# Substitutions in a minibinder against General odorant-binding protein 70

One leucine of the target, General odorant-binding protein 70 from Diptera, meets both helices of the 75-residue starting minibinder, offering a side chain for packing and a backbone for hydrogen bonding. All structures and binding effects described here are computed, not measured.

Target sequence: MERIKLIQVYVGIWDLNMKCLLHCVYAKNNAIDKNGWPTLDGLVDFYSGGVNEHGFFMATLRSVNLCLRAVTNKYHVNRRQLPEKGESCDLAFDVFDCISDQITGYCLDQYKA

Starting binder: NELEELVEILSDKLTAWFREWQQRAFRKEKKAEKLSPEEKRRARRELASLAEEMKRFVRAANRLLEEAEEAEEAQ

Here is the predicted structure of the unmutated complex.
């Protein structure tokens, strides 16, 4: 395959996924597998990387596991196939929404009066 | 191109927002257990508000990206 054709295919795949913010954030942080699905290790690294605190890391690991399972079931994810257009965007947002809720709950519990 | 730059700017903004939120949640200089009850309530409200603002930002950014993509396709 010629270099130009490879670049055009890559741009086409990129355009399909670049219209959604969270998929792009995850891709830039190596949290997307070769088929466009968020990964456990990549999401854990992304969401825990700003804080060196063991309890937070464990909470992040639990949150990512919980949320990936839930989203995988909701979208019937097959990691051997590319997602449908729009599906990866909705999935990435749902992953963010779920994980951010879990992490927020953990952090706010530290501030109970 | 302009769409790629927009996505990059928004992605960097979201990442920075999340990192700022983390820094406020995990104070370096005064741990949560050292705060007065009043200070804890204020910190809790600020963190919850910032987290909610972050979700509104993501929704707004996705709408902006959809509009930008539609404008490019119309050309």

## Asn62 to Arg

Binder Asn62, in helix 2, hydrogen-bonds to the backbone of target Leu21. Swapping in Arg is predicted to leave a much weaker binder. Arg62 lies against target Phe93 instead, and is probably too long to keep the backbone bond.

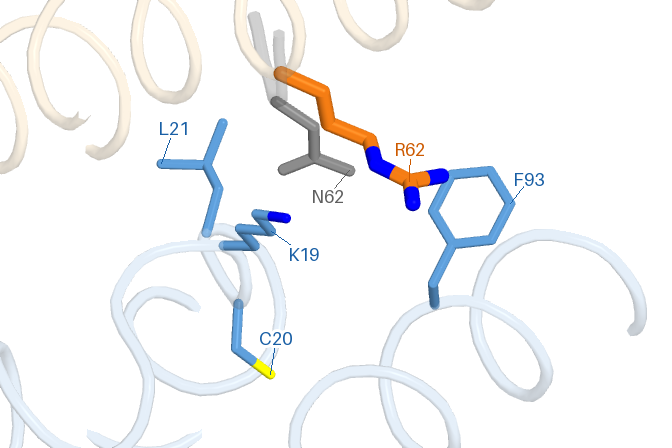
Asn62 to Arg, with the old side chain gray, the new one orange and target Lys19, Cys20, Leu21 and Phe93 blue. The close-ups each come from a single predicted structure, whose polar contacts are dashed; only those that persist from model to model count as bonds in the text.

## Trp21 to Leu, Phe26 to Tyr, Glu69 to Val

In helix 1, Trp21 touches target Ile103, Thr104 and Cys107, and Phe26 touches target Val51, Glu53, Phe56 and Cys107. In helix 2, Glu69 meets target Lys19. Modelled binding deteriorates sharply versus the starting design. The binder shifts and Tyr26 hydrogen-bonds to target Tyr106, but the smaller residues at 21 and 69 lose their packing, a plausible cause.

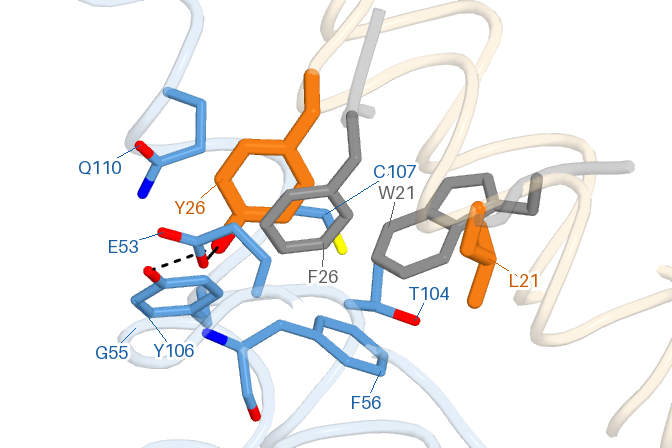
Phe26 to Tyr and Trp21 to Leu near target Phe56, Thr104, Tyr106 and Cys107.

## Glu8 to Ser

Glu8, in helix 1, forms a salt bridge with target Lys28. For the Ser mutant, predicted affinity declines. Only a hydrogen bond to that lysine remains, suggesting that the negative charge matters.

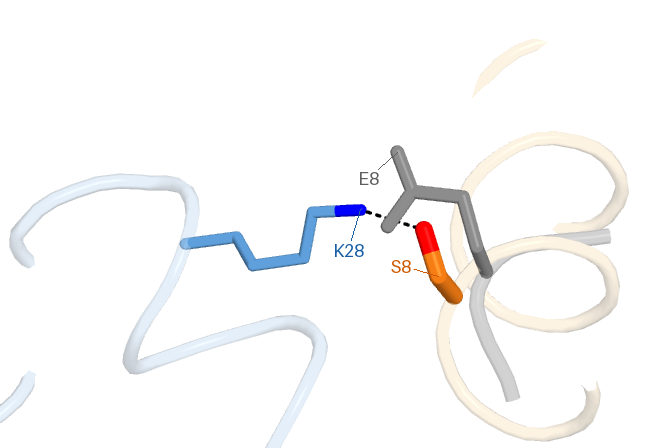
Glu8 to Ser beside target Lys28.

## Ser11 to Ala

Ser11, in helix 1, grazes target Leu21, Cys24, Val25 and Lys28. The prediction for Ala is that binding is down. Ala11 settles against target Cys24 and Val25, which does not explain the decline, although binder Gln22 and Phe26 lose some contacts farther along.

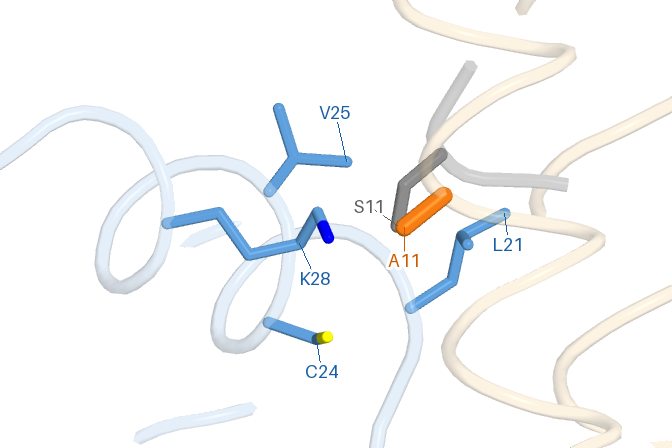
Ser11 to Ala among target Leu21, Cys24, Val25 and Lys28.

## Phe26 to Tyr

Phe26, resting on target Val51, Glu53, Phe56 and Cys107, now changes alone. This mutant is expected to bind more avidly than the starting design, and is carried forward. Tyr26 keeps all those partners except Cys107. The binder shifts, bringing its Leu10, Phe18 and Arg19 against target Leu21, Phe96 and Phe46, respectively, so the benefit may come from repositioning.

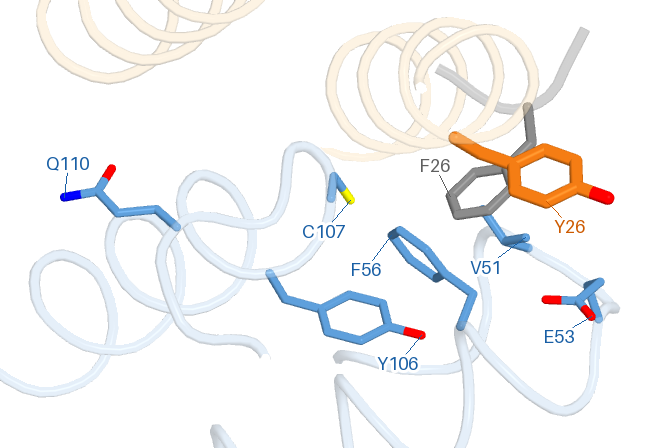
Phe26 to Tyr near target Val51, Glu53, Phe56 and Cys107.

## Trp21 to Gln, Lys40 to Arg, Arg44 to His

Trp21 now contacts target Ser100 and Ile103. In helix 2, Lys40 pairs with target Asp109, while Arg44 touches target Thr104 and Leu108 and hydrogen-bonds to Gln110. These substitutions are predicted to leave a far weaker binder. No reliable binding arrangement emerges, so contacts cannot identify the cause.

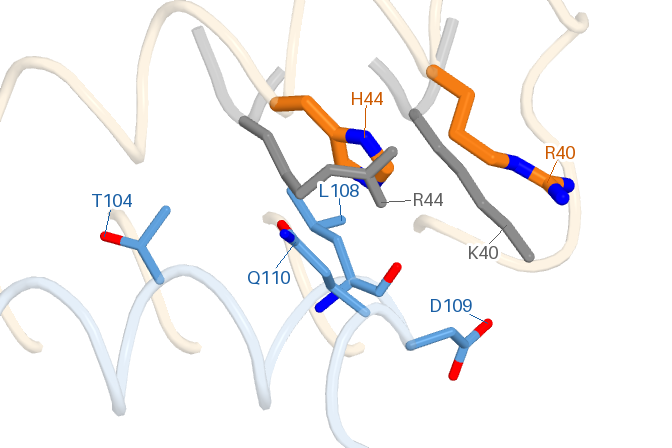
Arg44 to His and Lys40 to Arg, overlaid on the earlier pose, with target Thr104, Leu108, Asp109 and Gln110.

## Leu14 to Ile

Leu14, in helix 1, nestles against target Leu21 and Leu22. With Ile, computed binding deteriorates greatly versus the best design so far. Contact with target Leu22 disappears and the binder moves. Branching nearer the backbone probably fits this leucine pair poorly.

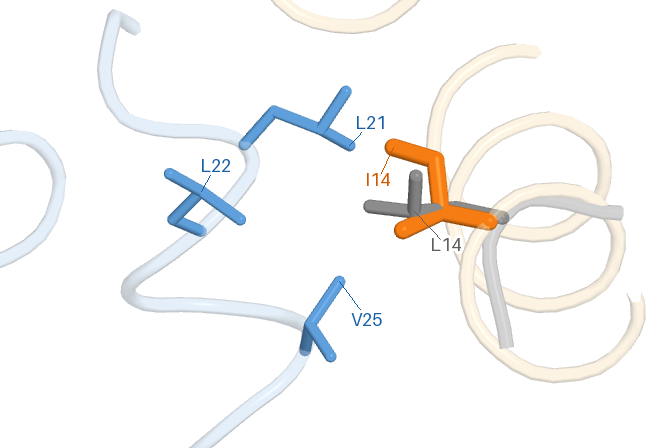
Leu14 to Ile beside target Leu21, Leu22 and Val25.

## Val7 to Ile, Arg59 to Met, Glu69 to Val

Val7 in helix 1 touches target Cys24, Arg59 in helix 2 touches target Phe93, and Glu69 forms a salt bridge with target Lys19. For this mutant, predicted affinity declines steeply. Ile7 adds target Trp14 and Met59 keeps its partner, but the pose shifts. Val69 cannot form the salt bridge, which may contribute.

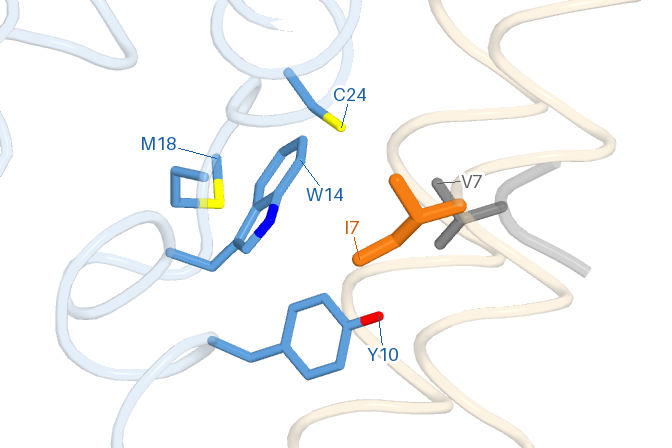
Val7 to Ile near target Tyr10, Trp14, Met18 and Cys24.

## Leu3 to Tyr, Leu10 to Met, Arg59 to Phe

Early in helix 1, Leu3 has no stable partner and Leu10 contacts target Leu21; Arg59 lies on target Phe93. The computed verdict is that binding is far down. Tyr3 reaches target Asn17, Phe59 stays on its partner, and Met10 moves to target Met18 as the binder shifts. Leaving target Leu21 may be costly, but the effects are not separable.

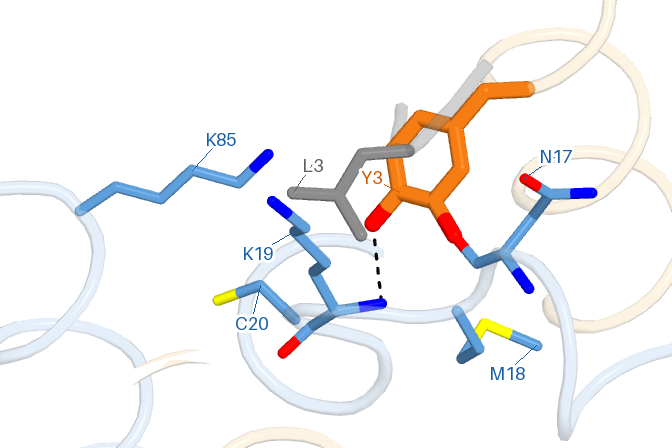
Leu3 to Tyr near target Asn17, Met18 and Lys19, with the old binder overlaid on the new pose.

## Leu47 to Ser, Ala51 to Ser, Leu65 to Arg

Along helix 2, Leu47 brushes target Thr104 and Leu108, Ala51 grazes target Ser100, and Leu65 rests on target Lys19. The mutant is expected to bind much less avidly than the best design so far. Its placement is uncertain, though making these nonpolar positions polar could disturb the helix or its binding face.

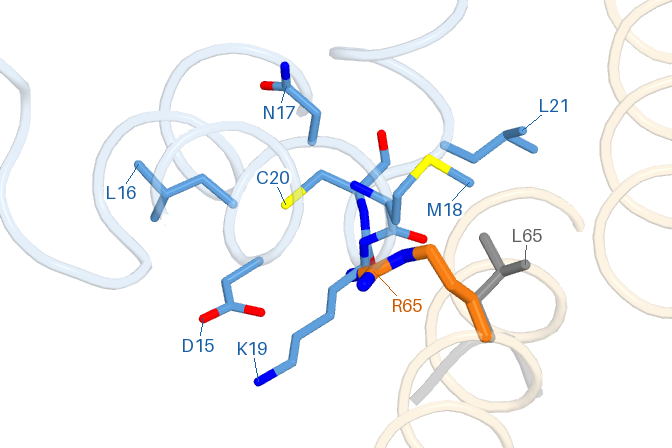
Leu65 to Arg, overlaid on the earlier pose, near target Lys19, Cys20 and Leu21.

## Glu4 to Arg, Glu29 to Phe, Asn62 to Asp

In helix 1, Glu4 skims target Trp14, and Glu29 touches target Cys107 near the like-charged Asp109. Asn62 contacts target Cys20 and bonds to the Leu21 backbone. Swapping in all three is predicted to give a stronger binder, which becomes the best design so far. Arg4 and Asp62 keep the old contacts, while Phe29 lies against target Gly55, Phe56 and Cys107. Aromatic packing and relief of repulsion plausibly help, although this mutant isolates no single substitution.

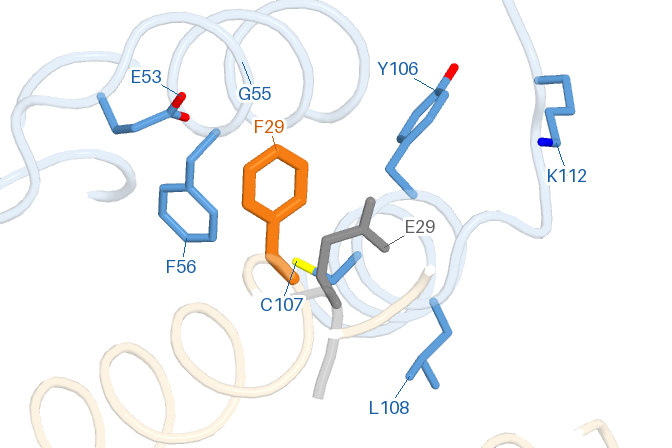
Glu29 to Phe near target Gly55, Phe56 and Cys107.

## Asp62 to Asn

Asp62 touches target Cys20 and hydrogen-bonds to the Leu21 backbone. On reversion to Asn, modelled binding holds steady, and Asp62 stays. Both short side chains make the backbone bond, so the preceding gain probably arises at position 29, position 4 or both.

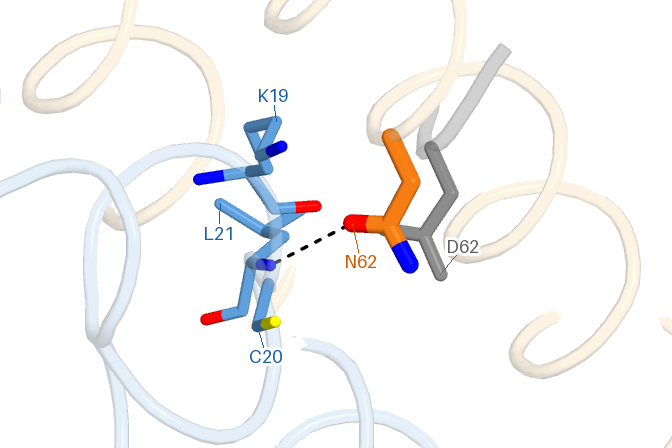
Asp62 to Asn beside target Lys19, Cys20 and Leu21.

## Arg4 to Pro, Glu8 to His, Gln22 to Met

Arg4 skims target Trp14, and Glu8 pairs with target Lys28. Gln22, in helix 1, bonds to the backbone of target Tyr47 and Gly49 and touches Val51 and Phe56. For this mutant, predicted affinity declines. Pro4 and His8 reach target Tyr10, and Met22 contacts target Tyr47, Phe56 and Ile103. These gains apparently fail to repay the lost salt bridge and glutamine hydrogen bonds.

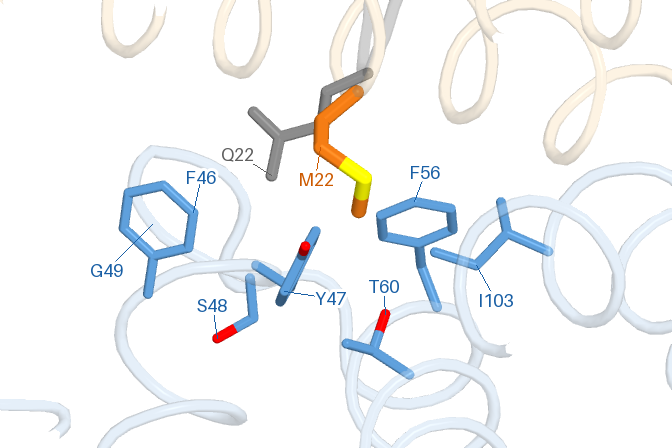
Gln22 to Met among target Tyr47, Gly49, Phe56 and Ile103.

## Glu8 to Lys, Ser11 to Gln, Leu47 to Asp

Glu8 pairs with target Lys28, Ser11 grazes target Leu21, Cys24 and Val25, and Leu47 touches target Thr104. Here the prediction is that binding is sharply down. Gln11 makes only glancing contact and Asp47 keeps its partner. Lys8 replaces an attraction with a like charge, probably part of the loss.

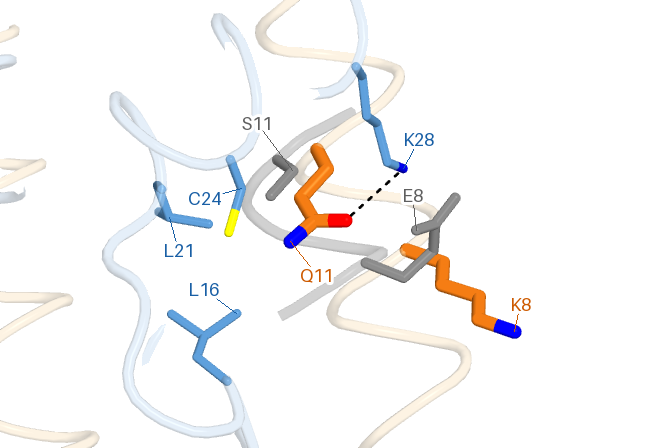
Ser11 to Gln and Glu8 to Lys near target Leu21, Cys24 and Lys28, with the old binder overlaid on the new pose.

## Phe18 to Asn, Ala32 to Ile, Lys55 to Arg

In helix 1, Phe18 meets target Phe46 and Tyr47, and Ala32 skirts target Cys107 through Asp109. Lys55, in helix 2, lies on target Phe93 and Phe96 and pairs with Asp97. The mutant is expected to bind far less avidly than the best design so far. Arg55 preserves those contacts and Ile32 gains target Leu108, but Asn18 loses target Tyr47. The missing ring is the likeliest, though unproven, cause.

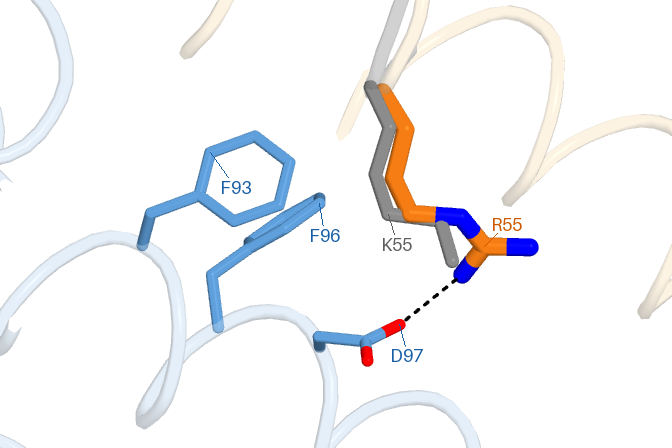
Lys55 to Arg beside target Phe93, Phe96 and Asp97.

## Arg44 to Lys

Arg44 forms a salt bridge with target Asp101, lies along Thr104 and Leu108, and hydrogen-bonds to Gln110 and Tyr111. Swapping in Lys is predicted to weaken binding. Lys44 keeps the packing and pairs with target Asp109 instead, but loses both hydrogen bonds. A single amine presumably cannot serve as many partners as a guanidinium group.

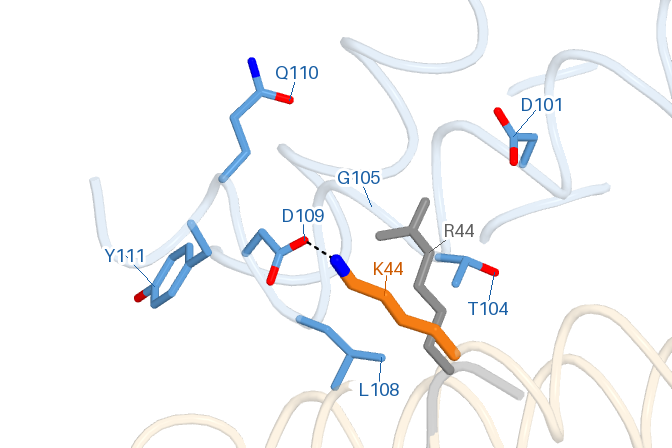
Arg44 to Lys among target Asp101, Asp109, Gln110 and Tyr111.

## Glu5 to Ile

Glu5, in helix 1, has no lasting contact with the target. With Ile, computed binding holds steady versus the best design so far, and Glu5 stays. Ile5 also finds no partner, which likely explains the indifference.

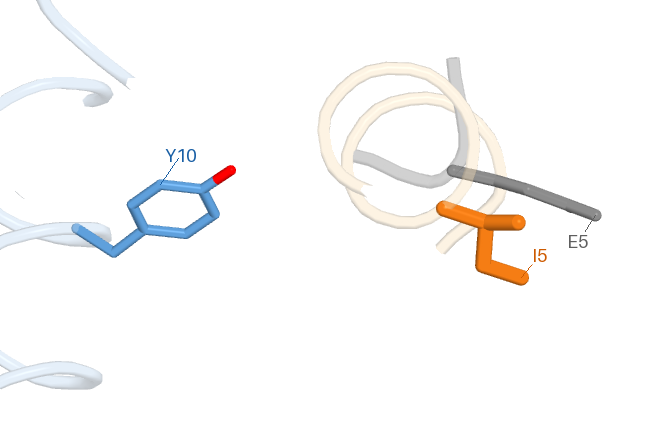
Glu5 to Ile with target Tyr10.

## The resulting design and what the target favors

The best design overall carries Glu4 to Arg, Phe26 to Tyr, Glu29 to Phe and Asn62 to Asp. It has a confidently modelled interface and is predicted to bind better than the start.

Final binder: NELRELVEILSDKLTAWFREWQQRAYRKFKKAEKLSPEEKRRARRELASLAEEMKRFVRAADRLLEEAEEAEEAQ

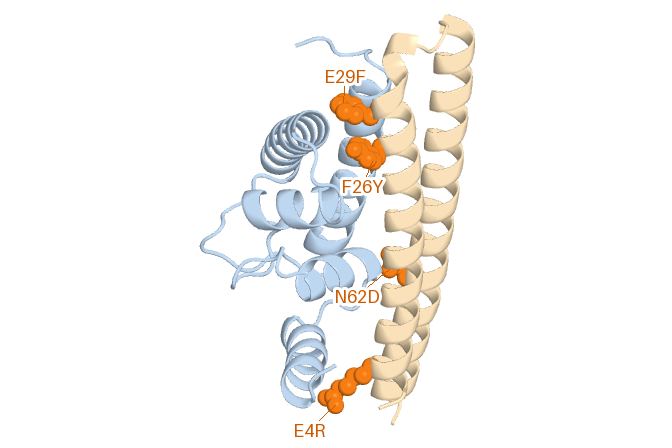
The final complex, with the target pale blue, the binder pale orange and the substituted side chains as orange spheres.

On binder helix 1, the predictions favor an acid at 8 facing target Lys28, Ser over Ala at 11, Leu at 14 against target Leu21 and Leu22, and Tyr at 26 beside target Phe56. On helix 2, they favor Arg at 44 for its polar network and Asn or Asp at 62 for the target Leu21 backbone.

Combined substitutions give more tentative support to aromatic residues at binder positions 18, 21 and 29, a hydrogen-bonding Gln at 22, and Glu at 69 opposite target Lys19. The predictions argue against removing the charge at 8, Ile at 14, Lys at 44, Arg at 62, and making 47, 51 and 65 polar together.